User: The target is the bacterial arsenate reductase ArsC.

Target sequence: MERQRVLFICTHNSARSQMAEGFLRHWAGDTFDVYSAGTEVTEVRPEAIKVMAEIGIDISQQQSKHYRQFFDQEWDWLITVCDQAKESCPVFPGAERTSHWGFEDPSQTQGTEDERLKVFRRVRDDIGQRLRTFILAAGRAEPEQRMGVRLEREPRSAQGSGVTATGSAASSVSSVDAGSNPSG

Starting binder: QIRLEFDPDKKMSLKDLRKYVEEYLEELKEEYKDDEDLMEGVEELEKYAEVIFEEFEKILVDMKIEDDQELPNWLVEDFYYLFNKVQDEVLR

Co-folded model of the target and the binder:
């Protein structure tokens, strides 16, 4: 059984994309093969490591990486998680579906460390909630098993999967970002 | 073929989404009223839609979003993606 390949992209690959990688790998790594990258290489933010550790997810060994090492690979999902990355990330020839999930930049918050960590927690939680519906819609591509194979009797939710998709019709392709809604 | 298409400018609550899907299913029934195989598929889709609503409602409860509150656009997008995927399977 082959996992779906997911690449999260942010500008610095230091917080939002790293937290998204951590969440999806932790919650659904048996379904998704997950990576993150940036248009610039920096370092994973200590605040991101801290707030993820608060909920039991260790991202301390994750690294900021440039998207170039992933550019020539095949991706089921390429997901930009900040507005600047949406504008600056090139089109990946091997990305089947693309989407944009704009999250607040937690690193721009002024204030004490406690006040900044509150923003990191909020962004962490927003990313986690977004991923719950993604896992529900995109995960487990076995419809009869996931959608209640008991159609003729009554629907039952045995499990879920979440996905955002652009409405590409036959999906032989596609890469269409449906015009980036306001995320969140 | 008729499909649910996401409109980022259309504000929807859960109550609105249920009504919209109900209206959409009625359009499919009218479109396919003379084709028994497609009508059976629409009936299957109707049952799958309720399962999809139940799963999304669990998430909305955890998010504390009430039935009449505006849904995040991304949630409606995920709903449509899953719904249309099921539609492709049951309506061939």
């Amino acid at each position: 059984m082959e996992r779906q390949r997911v690449l999260f992209i942010c500008t610095h690959n230091s917080a939002r994309s790293q937290m998204a990688e951590g969440f999806l790998r932790h919650w659904a790594g048996d379904t998704f093969d997950v990576y993150s990258a940036g248009t610039e290489v920096t370092e994973v933010r200590p605040e991101a490591i801290k707030v993820m550790a608060e909920i039991g997810i260790d991202i301390s060994q994750q690294q900021s990486k440039h998207y170039r090492q992933f550019f020539d690979q095949e991706w089921d999902w390429l997901i930009t998680v900040c507005d600047q990355a949406k504008e600056s990330c090139p089109v990946f020839p091997g990305a089947e579906r693309t989407s944009h999930w704009g999250f607040e930049d937690p690193s721009q918050t002024q204030g004490t460390e406690d006040e900044r960590l509150k923003v990191f927690r909020r962004v962490r939680d927003d990313i986690g909630q977004r991923l719950r519906t993604f896992i529900l819609a995109a995960g487990r591509a076995e419809p009869e098993q996931r959608m209640g194979v008991r159609l003729e009797r009554e629907p039952r939710s045995a499990q879920g999967s979440g996905v955002t998709a652009t409405g590409s019709a036959a999906s032989s392709v596609s890469s269409v970002d449906a015009g980036s809604n306001p995320s969140g | 073929q008729i499909r649910l298409e996401f409109d980022p400018d259309k504000k929807m609550s859960l109550k609105d989404l249920r009504k919209y899907v109900e209206e959409y299913l009625e359009e499919l029934k009218e479109e396919y009223k003379d084709d028994e195989d497609l009508m059976e598929g629409v009936e299957e889709l109707e049952k799958y839609a309720e399962v999809i609503f139940e799963e999304f409602e669990k998430i909305l409860v955890d998010m504390k979003i009430e039935d009449d509150q505006e849904l995040p656009n991304w949630l409606v997008e995920d709903f449509y993606y899953l719904f249309n995927k099921v539609q492709d399977e049951v309506l061939r």

All structures and binding effects discussed here are computed, not measured.

What does L82F do in the binder's third helix?

Expert: It is predicted to weaken binding greatly. Leu82 rests against the target's Ala137 and Met147, and with phenylalanine there the binder cannot be placed reliably. Both side chains are hydrophobic, so the ring's bulk or shape is the likely problem.

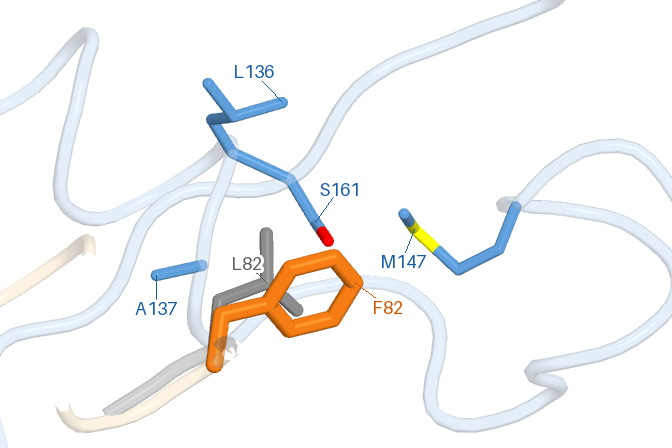
L82F laid onto the earlier pose, with the old side chain gray, the new one orange, and target residues including Ala137 and Met147 blue. The close-ups each come from a single predicted structure, whose polar contacts are dashed; the text goes by what most predictions agree on, which may be fewer bonds.

User: What about K47M, in the second helix?

Expert: Predicted affinity is lower. Lys47 only grazes the target's Leu151, while methionine settles against it and the binder shifts. Binder Tyr48 gains a hydrogen bond to the backbone of target Glu144, and binder Tyr81 leans on target Arg97, but binder Lys85 loses its hydrogen bond to the backbone of target Ala137. That trade may be unfavorable.

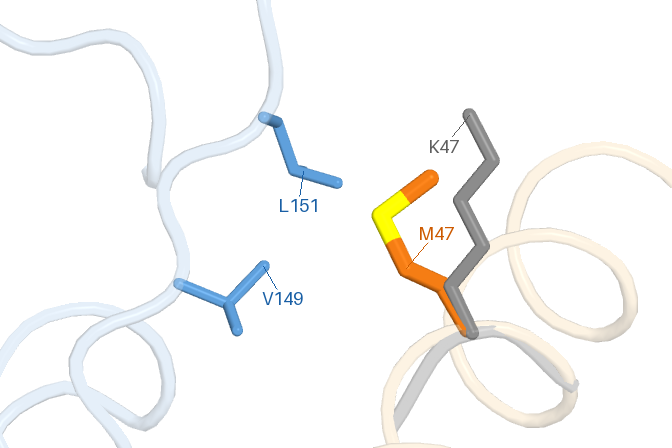
K47M beside target Val149 and Leu151, with the old binder laid onto the new pose.

User: And E50W, in the same helix?

Expert: Predicted binding is about the same. The pose moves, but neither glutamate nor tryptophan keeps in touch with the target, so the large ring seems to have nothing to grip. The starting binder remains the best design so far.

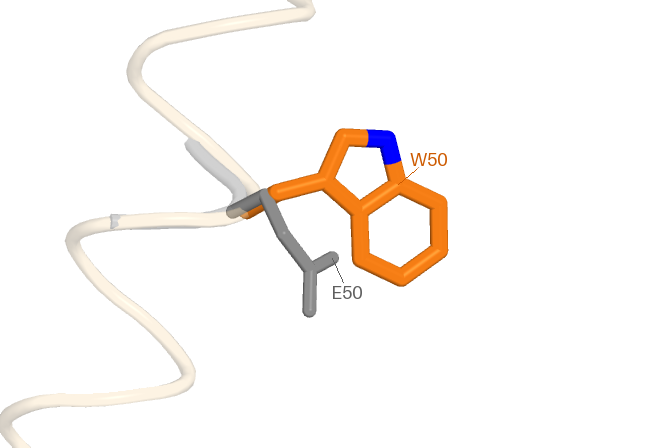
E50W, with no target residue near enough to draw.

User: How does K58N fare, further along that helix?

Expert: This swap is a predicted loss. Lys58 only brushes the target's Ser157, and the mutant has no dependable placement. A positive charge is removed, but so faint a contact does not explain the result.

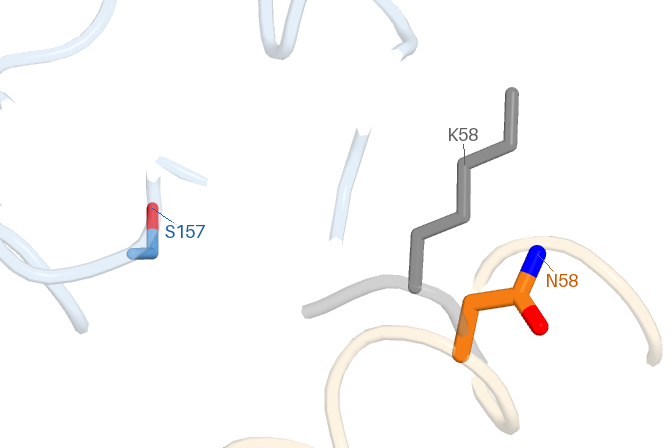
K58N beside target Ser157.

User: What happens with D78H, in the third helix?

Expert: It is predicted to destabilize the complex severely. Asp78 forms a salt bridge with the target's Arg130, and both touches and hydrogen-bonds to its Thr133. The mutant's position is uncertain, but a bulkier side chain without a negative charge probably cannot reproduce that arrangement.

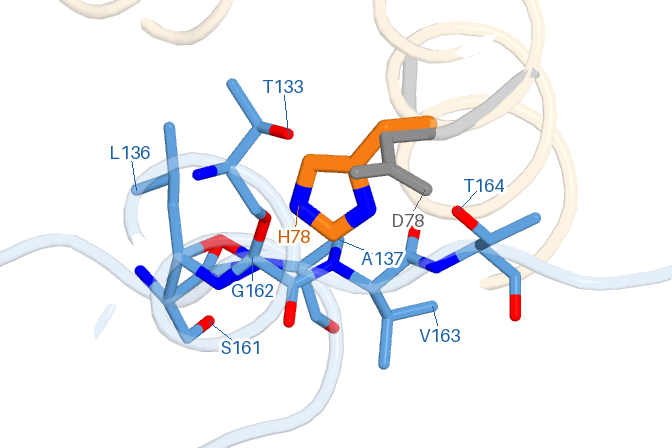
D78H laid onto the earlier pose, near target Thr133, Leu136 and Ala137.

User: And V51Y, in the second helix?

Expert: Predicted binding is weaker. Val51 makes a hydrophobic contact with the target's Met147. The much larger tyrosine may crowd that spot, although no trustworthy bound structure emerges to confirm it.

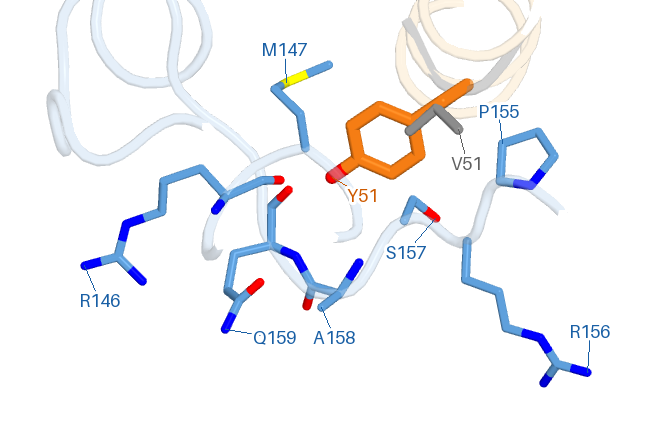
V51Y laid onto the earlier pose, near target Arg146, Met147 and Pro155.

User: What does the pair F56L+D78N do?

Expert: It brings a large predicted loss. Phe56, in the binder's second helix, lies against target Thr133 and Leu136, and leucine offers less surface to cover them. Asparagine keeps roughly the shape of Asp78 but lacks the charge that pairs with target Arg130. The mutant's contacts are unresolved, and neither swap can be blamed alone.

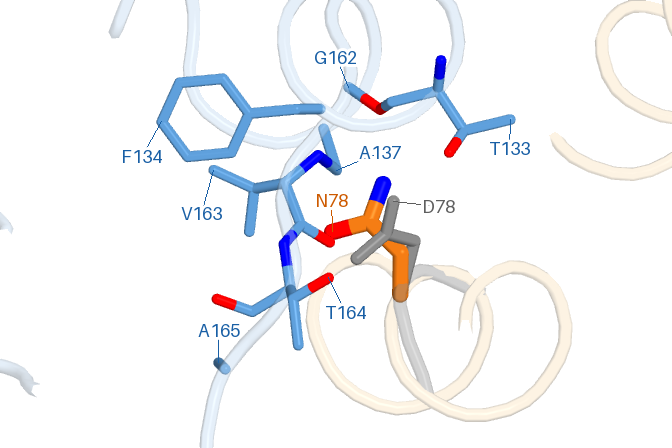
D78N laid onto the earlier pose, near target Thr133, Phe134 and Ala137.

User: How about K47L+L82H?

Expert: Predicted affinity is far lower, and the binder finds no convincing position. Lys47 has only a glancing contact with target Leu151, whereas histidine puts a polar ring where Leu82 meets target Ala137 and Met147. Given L82F, position 82 is the likelier cause, though this pair does not separate the two.

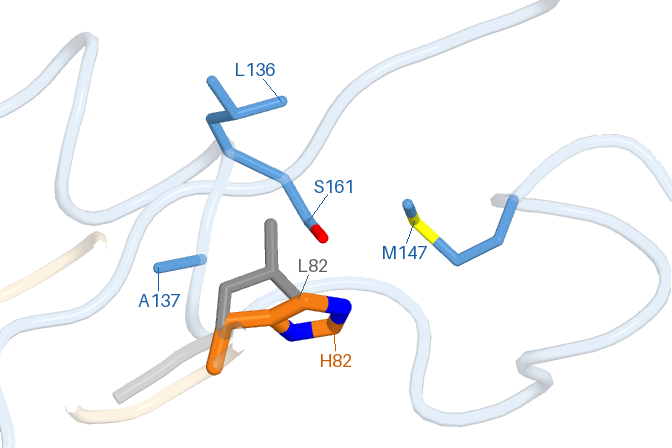
L82H laid onto the earlier pose, near target Leu136, Ala137 and Met147.

User: What does D78W give?

Expert: Much weaker predicted binding. Tryptophan cannot replace the aspartate's salt bridge to target Arg130, and its bulk probably disrupts the hydrogen bond to target Thr133. As with every other mutant at position 78, the bound arrangement is uncertain, which suggests a need for a small, negatively charged side chain.

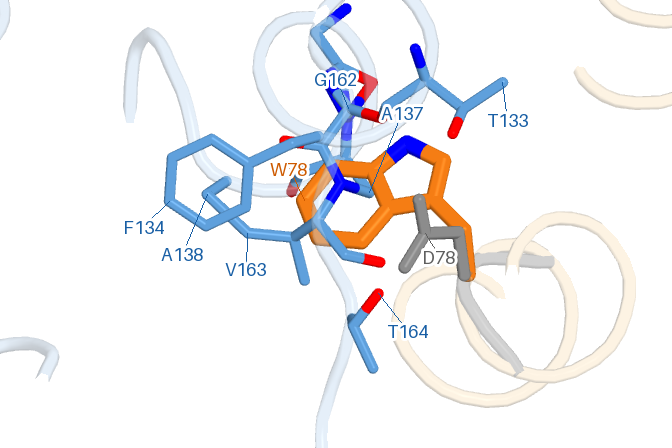
D78W laid onto the earlier pose, near target Thr133, Phe134, Ala137 and Ala138.

User: And F56Q+K58Y?

Expert: Together they are predicted to weaken binding sharply. Polar glutamine replaces the ring covering target Thr133 and Leu136, while tyrosine replaces a lysine that hardly reaches target Ser157. Lost hydrophobic packing is a plausible cause, but the mutant cannot be placed reliably, and K58N suggests position 58 could contribute too.

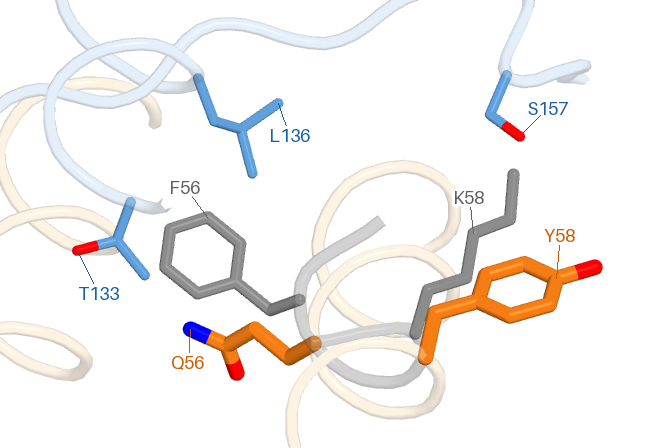
F56Q+K58Y laid onto the earlier pose, near target Thr133, Leu136 and Ser157.

User: What about L75S+Y81W, both in the third helix?

Expert: The pair is predicted to destabilize the complex, so the starting binder is still the best design so far. Tyr81 sits against target Trp77 and Ala137 and hydrogen-bonds to target Arg97. Tryptophan touches these and target Ala138, but loses that hydrogen bond. The binder shifts, parting its Ile52 from target Met147 and breaking the bond from its Lys85 to the Ala137 backbone. Neither leucine nor serine at 75 holds a lasting target contact, though serine could make the helix less stable, so either swap may matter.

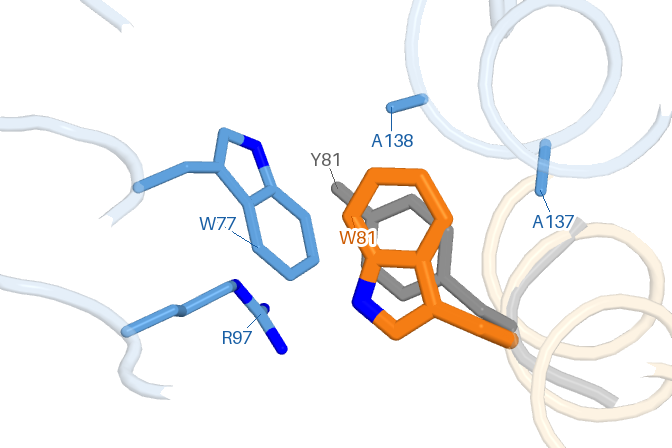
Y81W in the new pose, with target Trp77, Arg97, Ala137 and Ala138.

User: What does W74Y do in that helix?

Expert: It is predicted to strengthen binding greatly, and this mutant becomes the best design so far. Trp74 lies against target Arg130 and Thr133, while tyrosine keeps only the Arg130 contact. The pose adjusts, bringing binder Asp78 against target Ala137 and binder Tyr81 against target Arg97. The smaller ring may let the helix seat better, so the benefit seems to come through its neighbors.

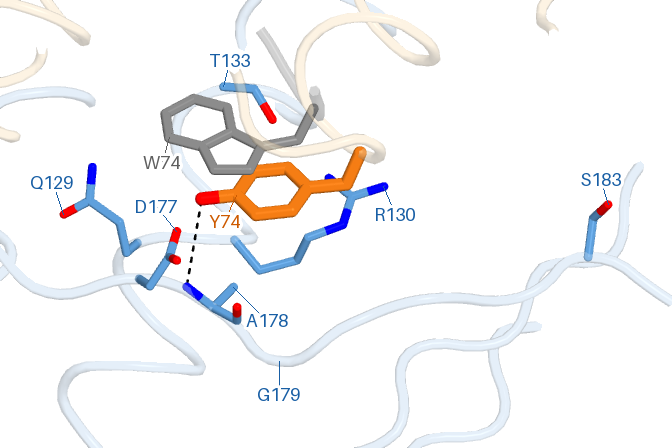
W74Y with nearby target residues, including Gln129, Arg130 and Thr133.

User: With Tyr74 kept, how does I59V+L75F fare?

Expert: Predicted affinity is higher, and both swaps carry forward into the best design so far. In the second helix, Val59 keeps isoleucine's contacts with target Arg132 and Thr133. Leu75 already reaches Thr133 in the Tyr74 design, and phenylalanine does too. The binder shifts, and its Glu89 leaves target Pro143. A smaller side chain and a larger one may fit better together around Thr133, but neither earns the credit alone.

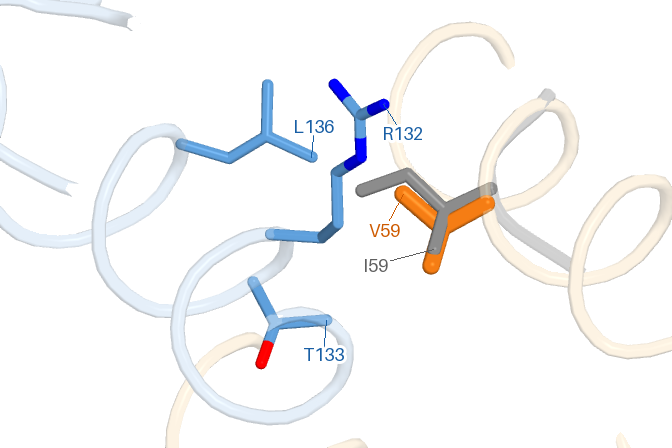
I59V in the new pose, with target Arg132, Thr133 and Leu136.

User: What does F75H do to that design?

Expert: The result is a predicted loss, so Phe75 stays. Histidine still touches target Thr133 and adds a hydrogen bond to it as the pose moves. That bond may not repay the cost of taking a polar ring out of water.

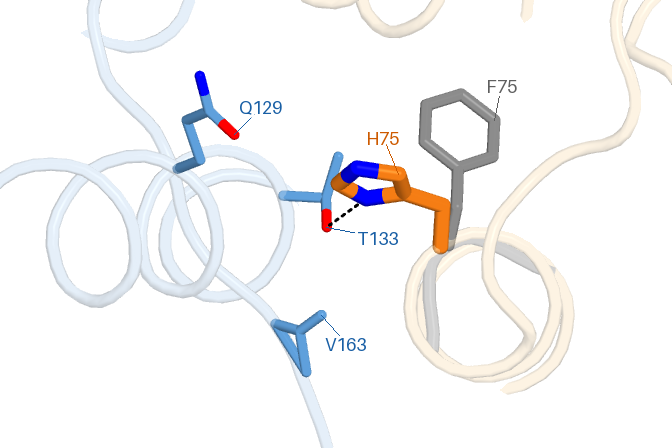
F75H in the new pose, with target Gln129, Thr133 and Val163.

User: And E89R, near the end of the third helix?

Expert: Predicted affinity is essentially unchanged, and the swap is not kept. Glu89 sits near the target's Glu142, another negative charge. Arginine removes that pairing but finds no lasting partner in the shifted pose, suggesting that the repulsion costs little.

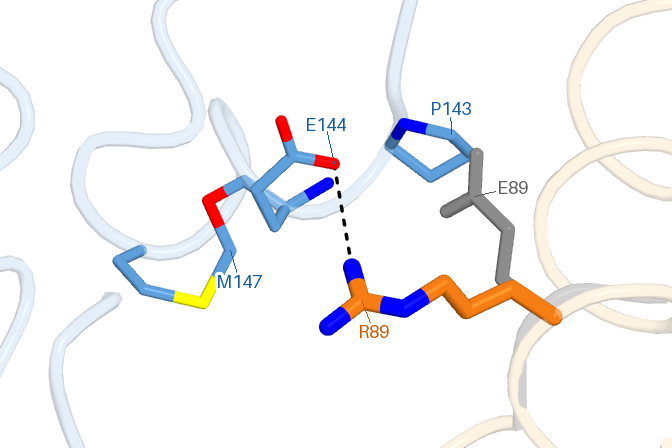
E89R in the new pose, with target Pro143, Glu144 and Met147.

User: Which design is best overall, and what does this target want from a binder?

Expert: The best is W74Y+I59V+L75F, with far stronger predicted binding than the start and a confidently modelled interface.

Its sequence: QIRLEFDPDKKMSLKDLRKYVEEYLEELKEEYKDDEDLMEGVEELEKYAEVIFEEFEKVLVDMKIEDDQELPNYFVEDFYYLFNKVQDEVLR

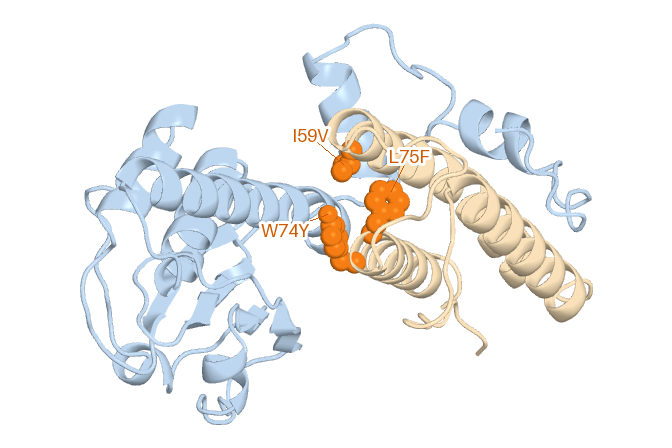
The whole final complex, with the target pale blue, the binder pale orange, and the side chains changed by W74Y+I59V+L75F as orange spheres.

The predictions favor a binder whose second and third helices meet the target's helical stretch from Gln129 to Ala138. Binder position 78 wants a small acidic side chain: aspartate pairs with target Arg130 and hydrogen-bonds to target Thr133 and the Phe134 backbone. Around Thr133, the binder's hydrophobic Phe56, Val59 and Phe75 supply the packing, and at binder position 74 tyrosine is strongly preferred to tryptophan.

Near target Ala137, the favored binder residues are leucine at 82, tyrosine at 81, which also reaches target Trp77 and Arg97, and lysine at 85 for its backbone hydrogen bond. Binder Glu55 adds a salt bridge to target Arg146, though neither 55 nor 85 is varied here.

The predictions argue against rings at binder positions 78 and 82, tyrosine at 51, histidine at 75, methionine at 47 and asparagine at 58. Replacing Phe56 also looks risky, on the evidence of paired swaps only. The swaps at 50 and 89, away from the center of the interface, make little predicted difference.